# Tuning a nanobody against a YugN-like protein

The target is a YugN-like family protein from Bacillales: MKFEQFGIENKEMKFGLLETIMAHHRFVREGQWDYERAMYDMKYEKQSTGEVFYLRIPVYAIQGEIEDRQAVVRMLTPLLGKHYYPHGVEYDEEFPPEIVKDCERRLTALLETLEK

The starting nanobody, numbered sequentially rather than by an antibody scheme: QVQLVESGGGLVQAGGSLRLSCAASERISGDYAMGWFRQAPGKEREFVAAIVLVFGSTDYADSVKGRFTISRDNNKNTISLQMNSLKPEDTAVYYCAAVRSFLTSSRPSKYDHWGQGTQVTVSS

Structure prediction before any mutation:
């Protein structure tokens, strides 16, 4: 699932500011190294089924390198995906409505912060 | 272990068409970008086209833009390259490549998985 309606795609800012904003909104950046790319995740586990879902916000460096607080980054479209072991995450799925609604609430709050 | 296998290469007259396919040995997640590169004898491997699987966004080398179309088969672990209006300069071994990414790249060094290639020969 793609969240195109929240206006998050193509927002640009310094990496240091983005790190602060995303941490405040409870997103986790995996310790994934890549000087050009980063990913901010929120994990959902459905205890009754053991299903795992991710609200993901990919970003990439347009100036400088990831980890440098002065780098300039650009945000991609937020995604909701279902994790399938071992091959990875799929985005063209049906998702539990309660998870979709929580994602929309969180993205609305995030956008409000990004627009200040 | 992702393994990639190209098919659909062959001999074709200038102005003709070919369709290449790249099959993955296992399901490729939406986290991947996939692409086509080509190598003519005595030349470096060059970018042809790429697609980001989750976004469907594409990129093309200028030399093939408007003639070649990359696409994903939604029902299979395959991507395709439709090659129209072929020229003798398109003669090369065509390679499929893949990397876990939400962005395309024209640089071969950015791709982690490679096929063994399929020959395309365009006669004048």
């Amino acid at each position: 699932m793609k969240f195109e309606q929240f206006g998050i795609e193509n927002k640009e800012m310094k990496f240091g500011l983005l790190e602060t904003i995303m941490a405040h909104h409870r997103f986790v950046r995996e310790g994934q190294w890549d000087y050009e790319r980063a990913m901010y995740d929120m994990k959902y586990e459905k205890q009754s089924t053991g299903e795992v879902f991710y609200l993901r916000i990919p970003v990439y460096a347009i100036q400088g390198e990831i980890e440098d607080r002065q780098a300039v980054v650009r945000m991609l479209t937020p995604l909701l995906g279902k994790h399938y072991y071992p091959h990875g995450v799929e985005y063209d799925e049906e998702f539990p409505p309660e998870i979709v609604k929580d994602c929309e609430r969180r993205l609305t709050a995030l956008l409000e912060t990004l627009e200040k | 272990q992702v393994q990639l296998v190209e098919s659909g290469g062959g001999l074709v007259q200038a102005g003709g068409s070919l369709r290449l396919s790249c099959a993955a040995s296992e399901r490729i997640s939406g986290d991947y970008a996939m692409g086509w590169f080509r190598q003519a004898p005595g030349k470096e491997r060059e970018f042809v086209a790429a697609i980001v699987l989750v976004f469907g966004s594409t990129d093309y080398a200028d030399s093939v833009k408007g003639r070649f179309t990359i696409s994903r088969d939604n029902n299979k672990n395959t991507i395709s390259l439709q090659m129209n209006s072929l020229k003798p300069e398109d003669t090369a071994v065509y390679y499929c490549a893949a990397v876990r990414s939400f962005l395309t790249s024209s640089r071969p060094s950015k791709y982690d998985h490679w096929g063994q290639g399929t020959q395309v020969t365009v006669s004048s």

All structures and binding outcomes here are computed predictions, with no measurements behind them.

## Round 1: S29I/F55I/F102I

The binder's Ser29, in CDR1, rests on the target's His87 and Gly88. Phe55, in CDR2, lies against target Lys2, Leu76, Thr77 and Leu79, and Phe102, in CDR3, against Met39, Pro58, Leu79 and Tyr91. Changing all three to isoleucine is expected to hurt badly, and no reliable pose emerges. Isoleucine is greasy too, but may lack the reach of the flat rings.

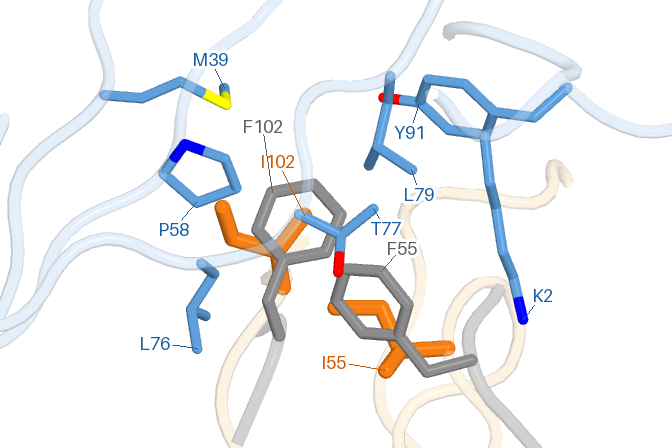
F102I and F55I near target Met39, Pro58 and Leu79, with old side chains gray, new ones orange and target residues blue. In every panel, a dashed line is a polar contact in that particular model; only those that persist from model to model count as bonds in the text.

## Round 2: R27S/D31E/V54I

In CDR1, Arg27 forms a salt bridge with target Glu90, while Asp31 pairs with Arg56 and hydrogen-bonds to Tyr91. CDR2's Val54 touches target Leu79 and Tyr91. The variant ranks lower than the start. Glu31 and Ile54 keep their partners, but Ser27 cannot make the salt bridge, and Gly30 loses its backbone hydrogen bond to target Val89. CDR1 seems to have loosened.

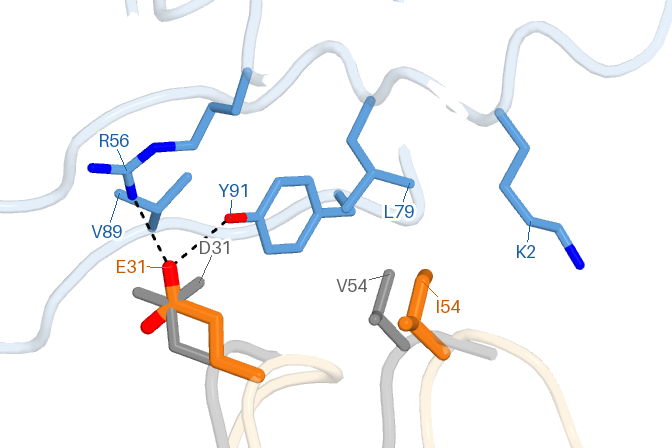
D31E and V54I beside target Arg56, Leu79 and Tyr91.

## Round 3: S29N/D31V/R100M

These mutations replace Ser29 by target His87, Asp31 opposite Arg56, and CDR3's Arg100, whose backbone hydrogen-bonds to target Arg37. The complex is predicted to be strongly destabilized, with no dependable pose. Valine cannot reproduce Asp31's polar contacts, which is one possible cause.

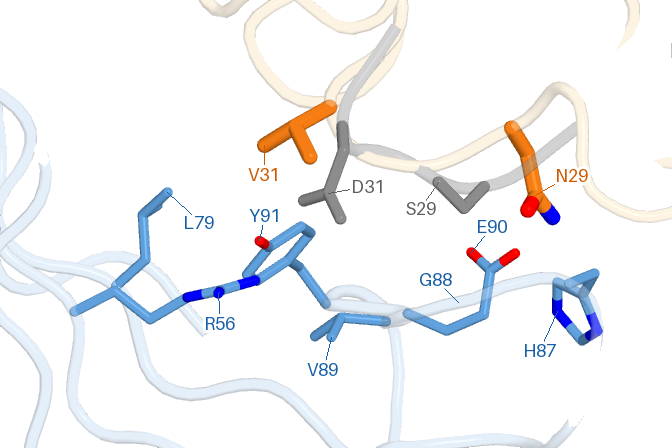
S29N and D31V, overlaid on the starting pose, near target Arg56, His87 and Tyr91.

## Round 4: R27K/F55Y/F102N

Arg27, the partner of target Glu90, becomes lysine, while both phenylalanines on the target's hydrophobic surface become more polar. The modelled interface deteriorates. Tyr55 keeps its contacts and adds a hydrogen bond to target Thr77's backbone, but Lys27 loses the salt bridge and Asn102 holds only Pro58. Asparagine is probably too small and polar for this patch.

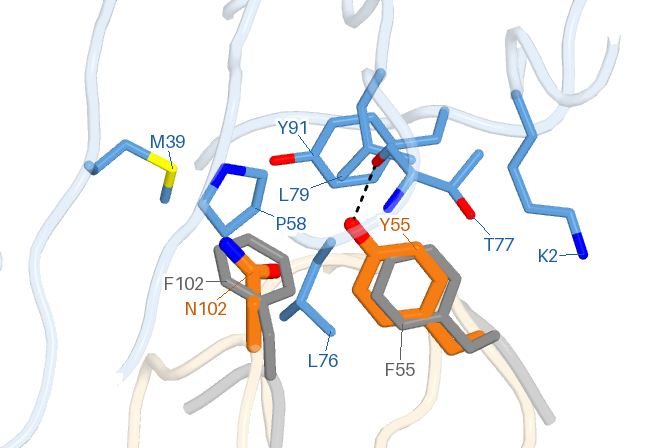
F55Y and F102N among target Pro58, Thr77 and Leu79.

## Round 5: R27K/F55H/R107N

Two salt-bridging arginines change, Arg27 opposite target Glu90 and CDR3's Arg107 opposite Glu36, along with Phe55 over Leu76 and Leu79. By the model, this variant is far less likely to bind. Both bridges vanish, and His55 touches only target Lys2, suggesting that a small polar ring covers the leucines poorly.

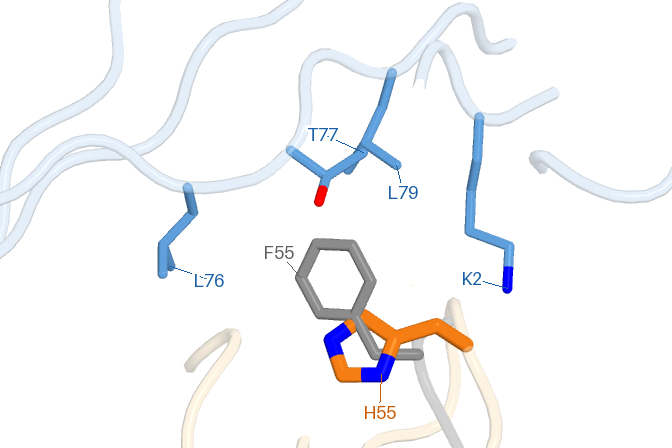
F55H with target Lys2, Leu76, Thr77 and Leu79.

## Round 6: S29H/D31R/F55Y

Ser29 borders target Gly88, Asp31 pairs with Arg56, and Phe55 covers Leu76 and Leu79. Replacing them ranks far lower, and the model cannot settle on a pose. Tyr55 kept its contacts in round 4, so suspicion falls more on Arg31, which would face the like-charged target Arg56.

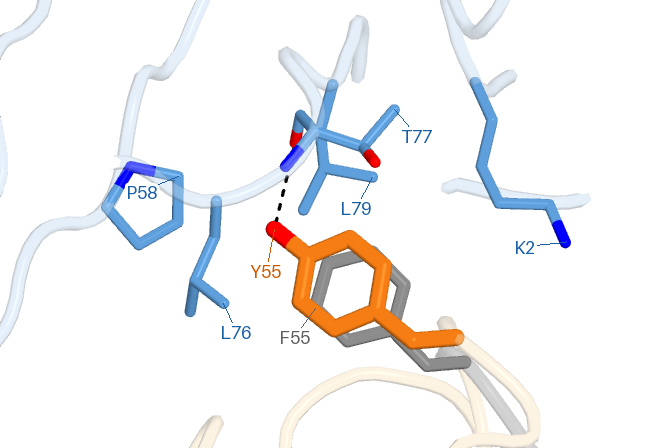
F55Y near target Lys2, Leu76, Thr77 and Leu79.

## Round 7: S29V/S101Q/K110Y

Ser29 sits on target His87 and Gly88. In CDR3, Ser101 hydrogen-bonds to target Arg37, and Lys110 pairs with Glu36. These mutations are expected to hurt. Val29 adds contact with target Val89, Gln101 keeps its hydrogen bond, and Tyr110 turns to Arg37. Those gains may not repay the lost salt bridge.

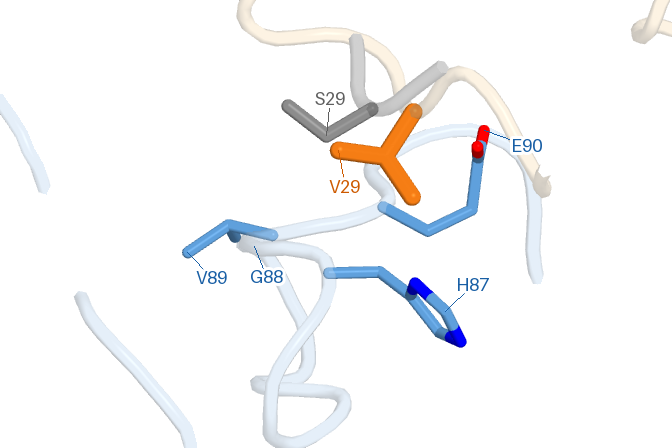
S29V alongside target His87, Gly88 and Val89.

## Round 8: S29G/R100S/R107L

Smaller side chains replace Ser29 at target His87, Arg100 at Arg37 and Arg107 at Glu36. The change is predicted to destabilize the complex. Gly29 and Ser100 only graze the target, and Leu107 finds no lasting partner, so contacts appear to be given up for nothing.

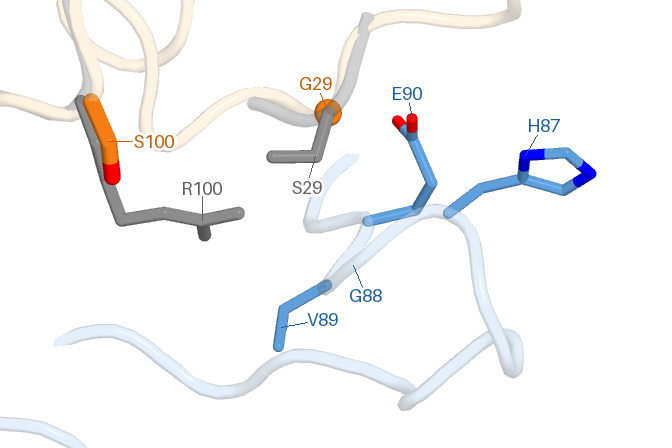
S29G and R100S near target His87, Gly88, Val89 and Glu90.

## Round 9: F55I/F102V/L103F

Phe55 and Phe102, both touching target Leu79, become branched aliphatic residues, while CDR3's Leu103, against Tyr60 and Leu76, gains a ring. The design ranks far lower and has no trustworthy pose. As in round 1, losing both original rings may be the problem, and a new one next door does not rescue it.

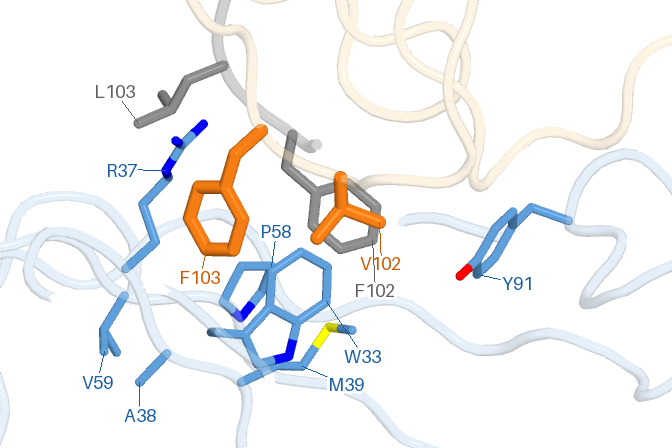
L103F and F102V by target Arg37, Met39 and Pro58.

## Round 10: S29Y/F55W/F102Y

Larger, aromatic side chains replace Ser29 at target His87 and Gly88, Phe55 at Leu76 and Leu79, and Phe102 at Met39 and Pro58. The modelled interface improves, making this the running best.

Tyr29 reaches target Tyr84, and Trp55 keeps all of Phe55's partners. Tyr102 shifts toward target Arg37 and Leu76 and hydrogen-bonds to the backbone of Ala38 and Val59. Asp31 loses its salt bridge to target Arg56 but pairs backbones with Val89. Broader coverage and closer strand pairing plausibly explain the gain, though no single mutation can be credited.

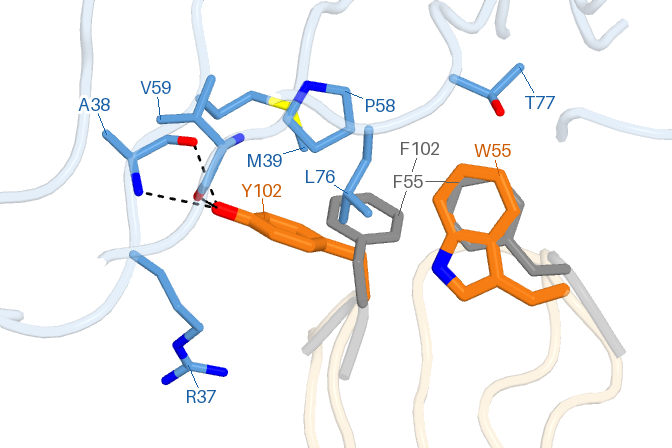
F102Y and F55W with target Ala38, Met39, Val59 and Leu76.

## Round 11: D31N/R100E/S105A

In the new running best, Asp31 lies along target Gly88, Val89 and Tyr91, Arg100 hydrogen-bonds to His87's backbone, and CDR3's Ser105 has no stable contact. These mutations are expected to help, and all are carried forward.

Asn31 hydrogen-bonds to the backbone of both target His87 and Val89, Glu100 rests on Trp33, and Ala105 stays free. With the salt bridge already gone, an amide may suit position 31 better, since it can donate hydrogen bonds to backbone carbonyls.

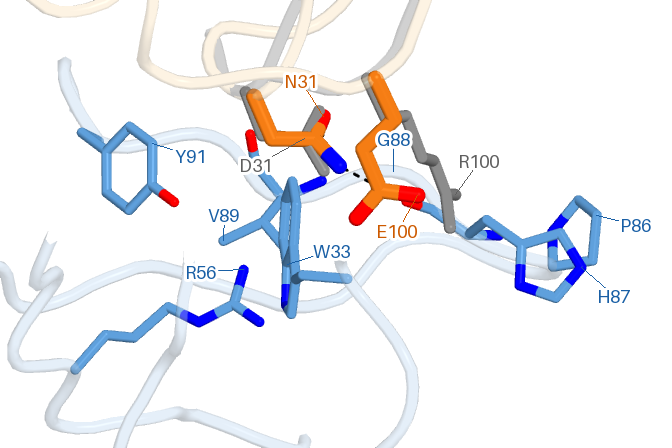
D31N and R100E near target Trp33, His87 and Val89.

## Round 12: G30F/Y32L/E100M

The binder's Gly30 makes backbone hydrogen bonds to target Val89 and Glu90, Tyr32 brushes His87, and Glu100 touches Trp33. Mutating them is predicted to destabilize the complex severely, leaving no convincing pose. A bulky ring at position 30 may obstruct the close backbone approach that glycine allows.

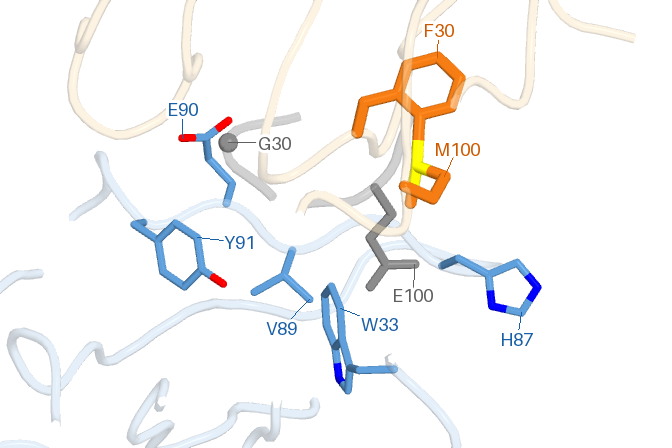
G30F and E100M, overlaid on the running best's pose, near target Trp33, Val89 and Glu90.

## Round 13: V99S/S101G/Y102F

In CDR3, Val99 has no lasting target contact, Ser101 hydrogen-bonds to target Arg37, and Tyr102 to the backbone of Ala38 and Val59. This variant ranks higher and becomes the running best.

Ser99 stays free, Gly101 only skims the target, and Phe102 fills much the same site without the hydroxyl. The contacts do not explain the gain, but they suggest that the ring matters more than its hydrogen bonds.

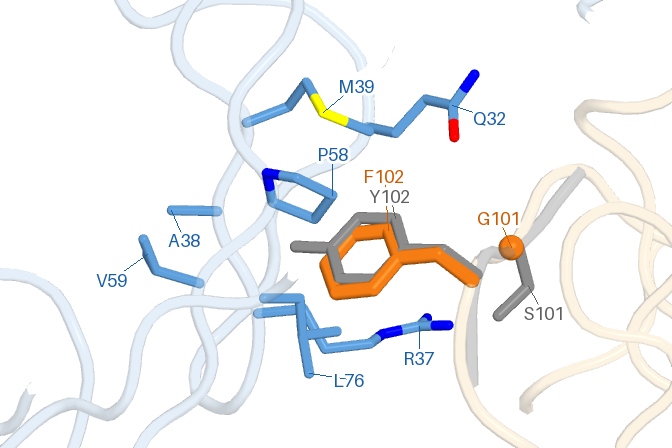
Y102F and S101G beside target Arg37, Ala38, Met39 and Val59.

## Round 14: R27H/G30N/N31S

These mutations all fall in CDR1, where Arg27 pairs with target Glu90, and Gly30 and Asn31 bond to Val89's backbone. The result is far less likely to bind, by the model, and its pose is uncertain. Changing the salt bridge and both strand-pairing residues together probably unseats the loop.

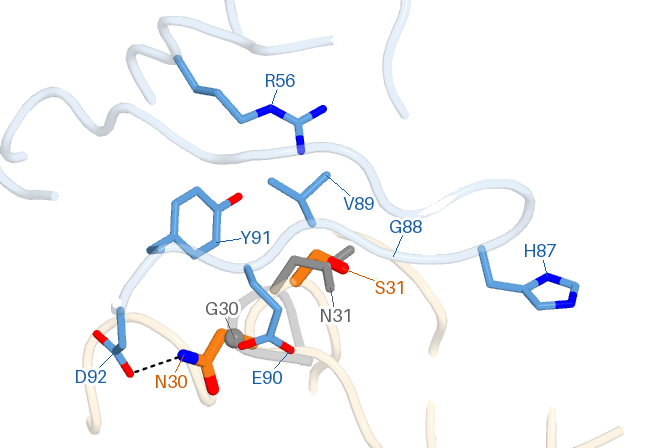
N31S and G30N along target His87, Val89 and Glu90.

## Round 15: N31V/Y32R/L103F

Asn31 bonds to target His87 and Val89, the binder's Tyr32 lightly touches His87, and Leu103 lies against target Arg37 and Tyr60. Replacing them is expected to hurt greatly, and no firm pose appears. Valine cannot make Asn31's side-chain hydrogen bonds, although Phe103, also present in round 9, could contribute.

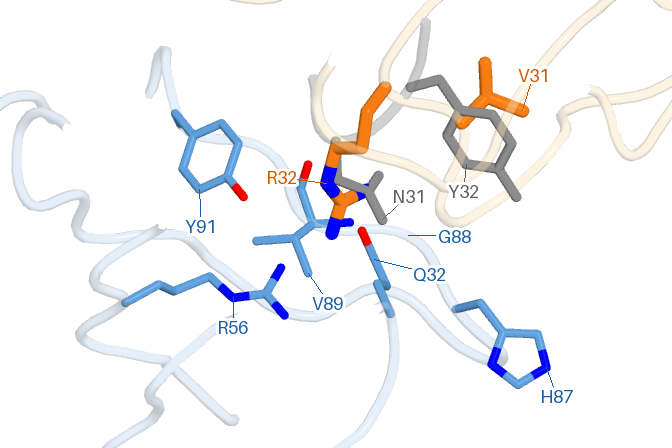
N31V and Y32R, overlaid on the running best's pose, near target Gln32, His87 and Val89.

## Round 16: Y29R/E100R/F102Y

Tyr29 lies on target Tyr84 and Gly88, Glu100 grazes Gln32, Arg37 and His87, and Phe102 sits among Met39, Pro58 and Val59. The variant ranks far lower, without a reliable pose. Arg100 and Tyr102 coexisted in round 10, so Y29R is the likeliest culprit, though the surrounding residues have since changed.

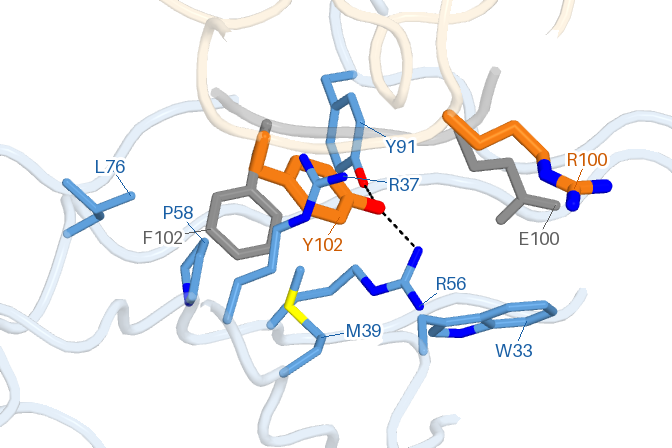
F102Y and E100R near target Trp33, Arg37, Met39 and Pro58.

## What this target wants

The best design overall comes from round 13 and carries S29Y/D31N/F55W/V99S/R100E/S101G/S105A. It ranks far above the start, with a confidently predicted interface.

Its sequence is: QVQLVESGGGLVQAGGSLRLSCAASERIYGNYAMGWFRQAPGKEREFVAAIVLVWGSTDYADSVKGRFTISRDNNKNTISLQMNSLKPEDTAVYYCAASEGFLTASRPSKYDHWGQGTQVTVSS

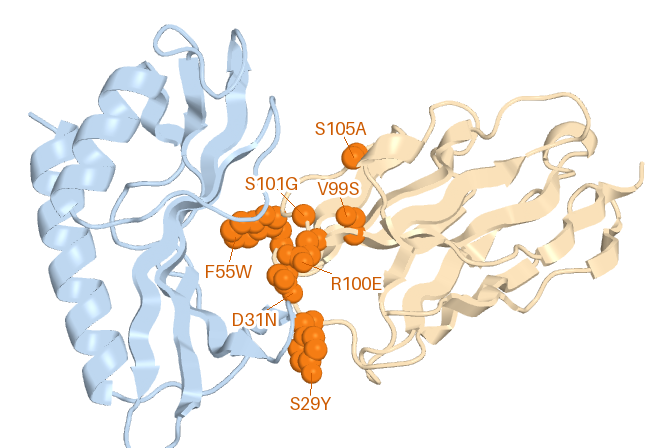
The final complex, with the target pale blue, the binder pale orange and side chains that differ from the start as orange spheres.

The predictions favor a CDR1 that pairs its backbone with the target strand around Val89. Gly30 leaves room for that approach, Asn31 adds side-chain hydrogen bonds, Tyr29 reaches target Tyr84, and Arg27 supplies a salt bridge to Glu90.

They also favor aromatic rings on the hydrophobic surface: Trp55 over target Leu76 and Leu79, and Phe102 against Met39, Pro58 and Val59, flanked by the binder's Val54 and Leu103. Positive charge in CDR3 suits the acidic loop, where Lys110 pairs with target Asp34 and Glu36.

Because mutations always come in groups, individual preferences remain inferences. Still, the predictions argue against aliphatic or small polar residues at binder positions 55 and 102, anything larger than glycine at 30, valine or arginine at 31, and giving up Arg27, Arg107 or Lys110.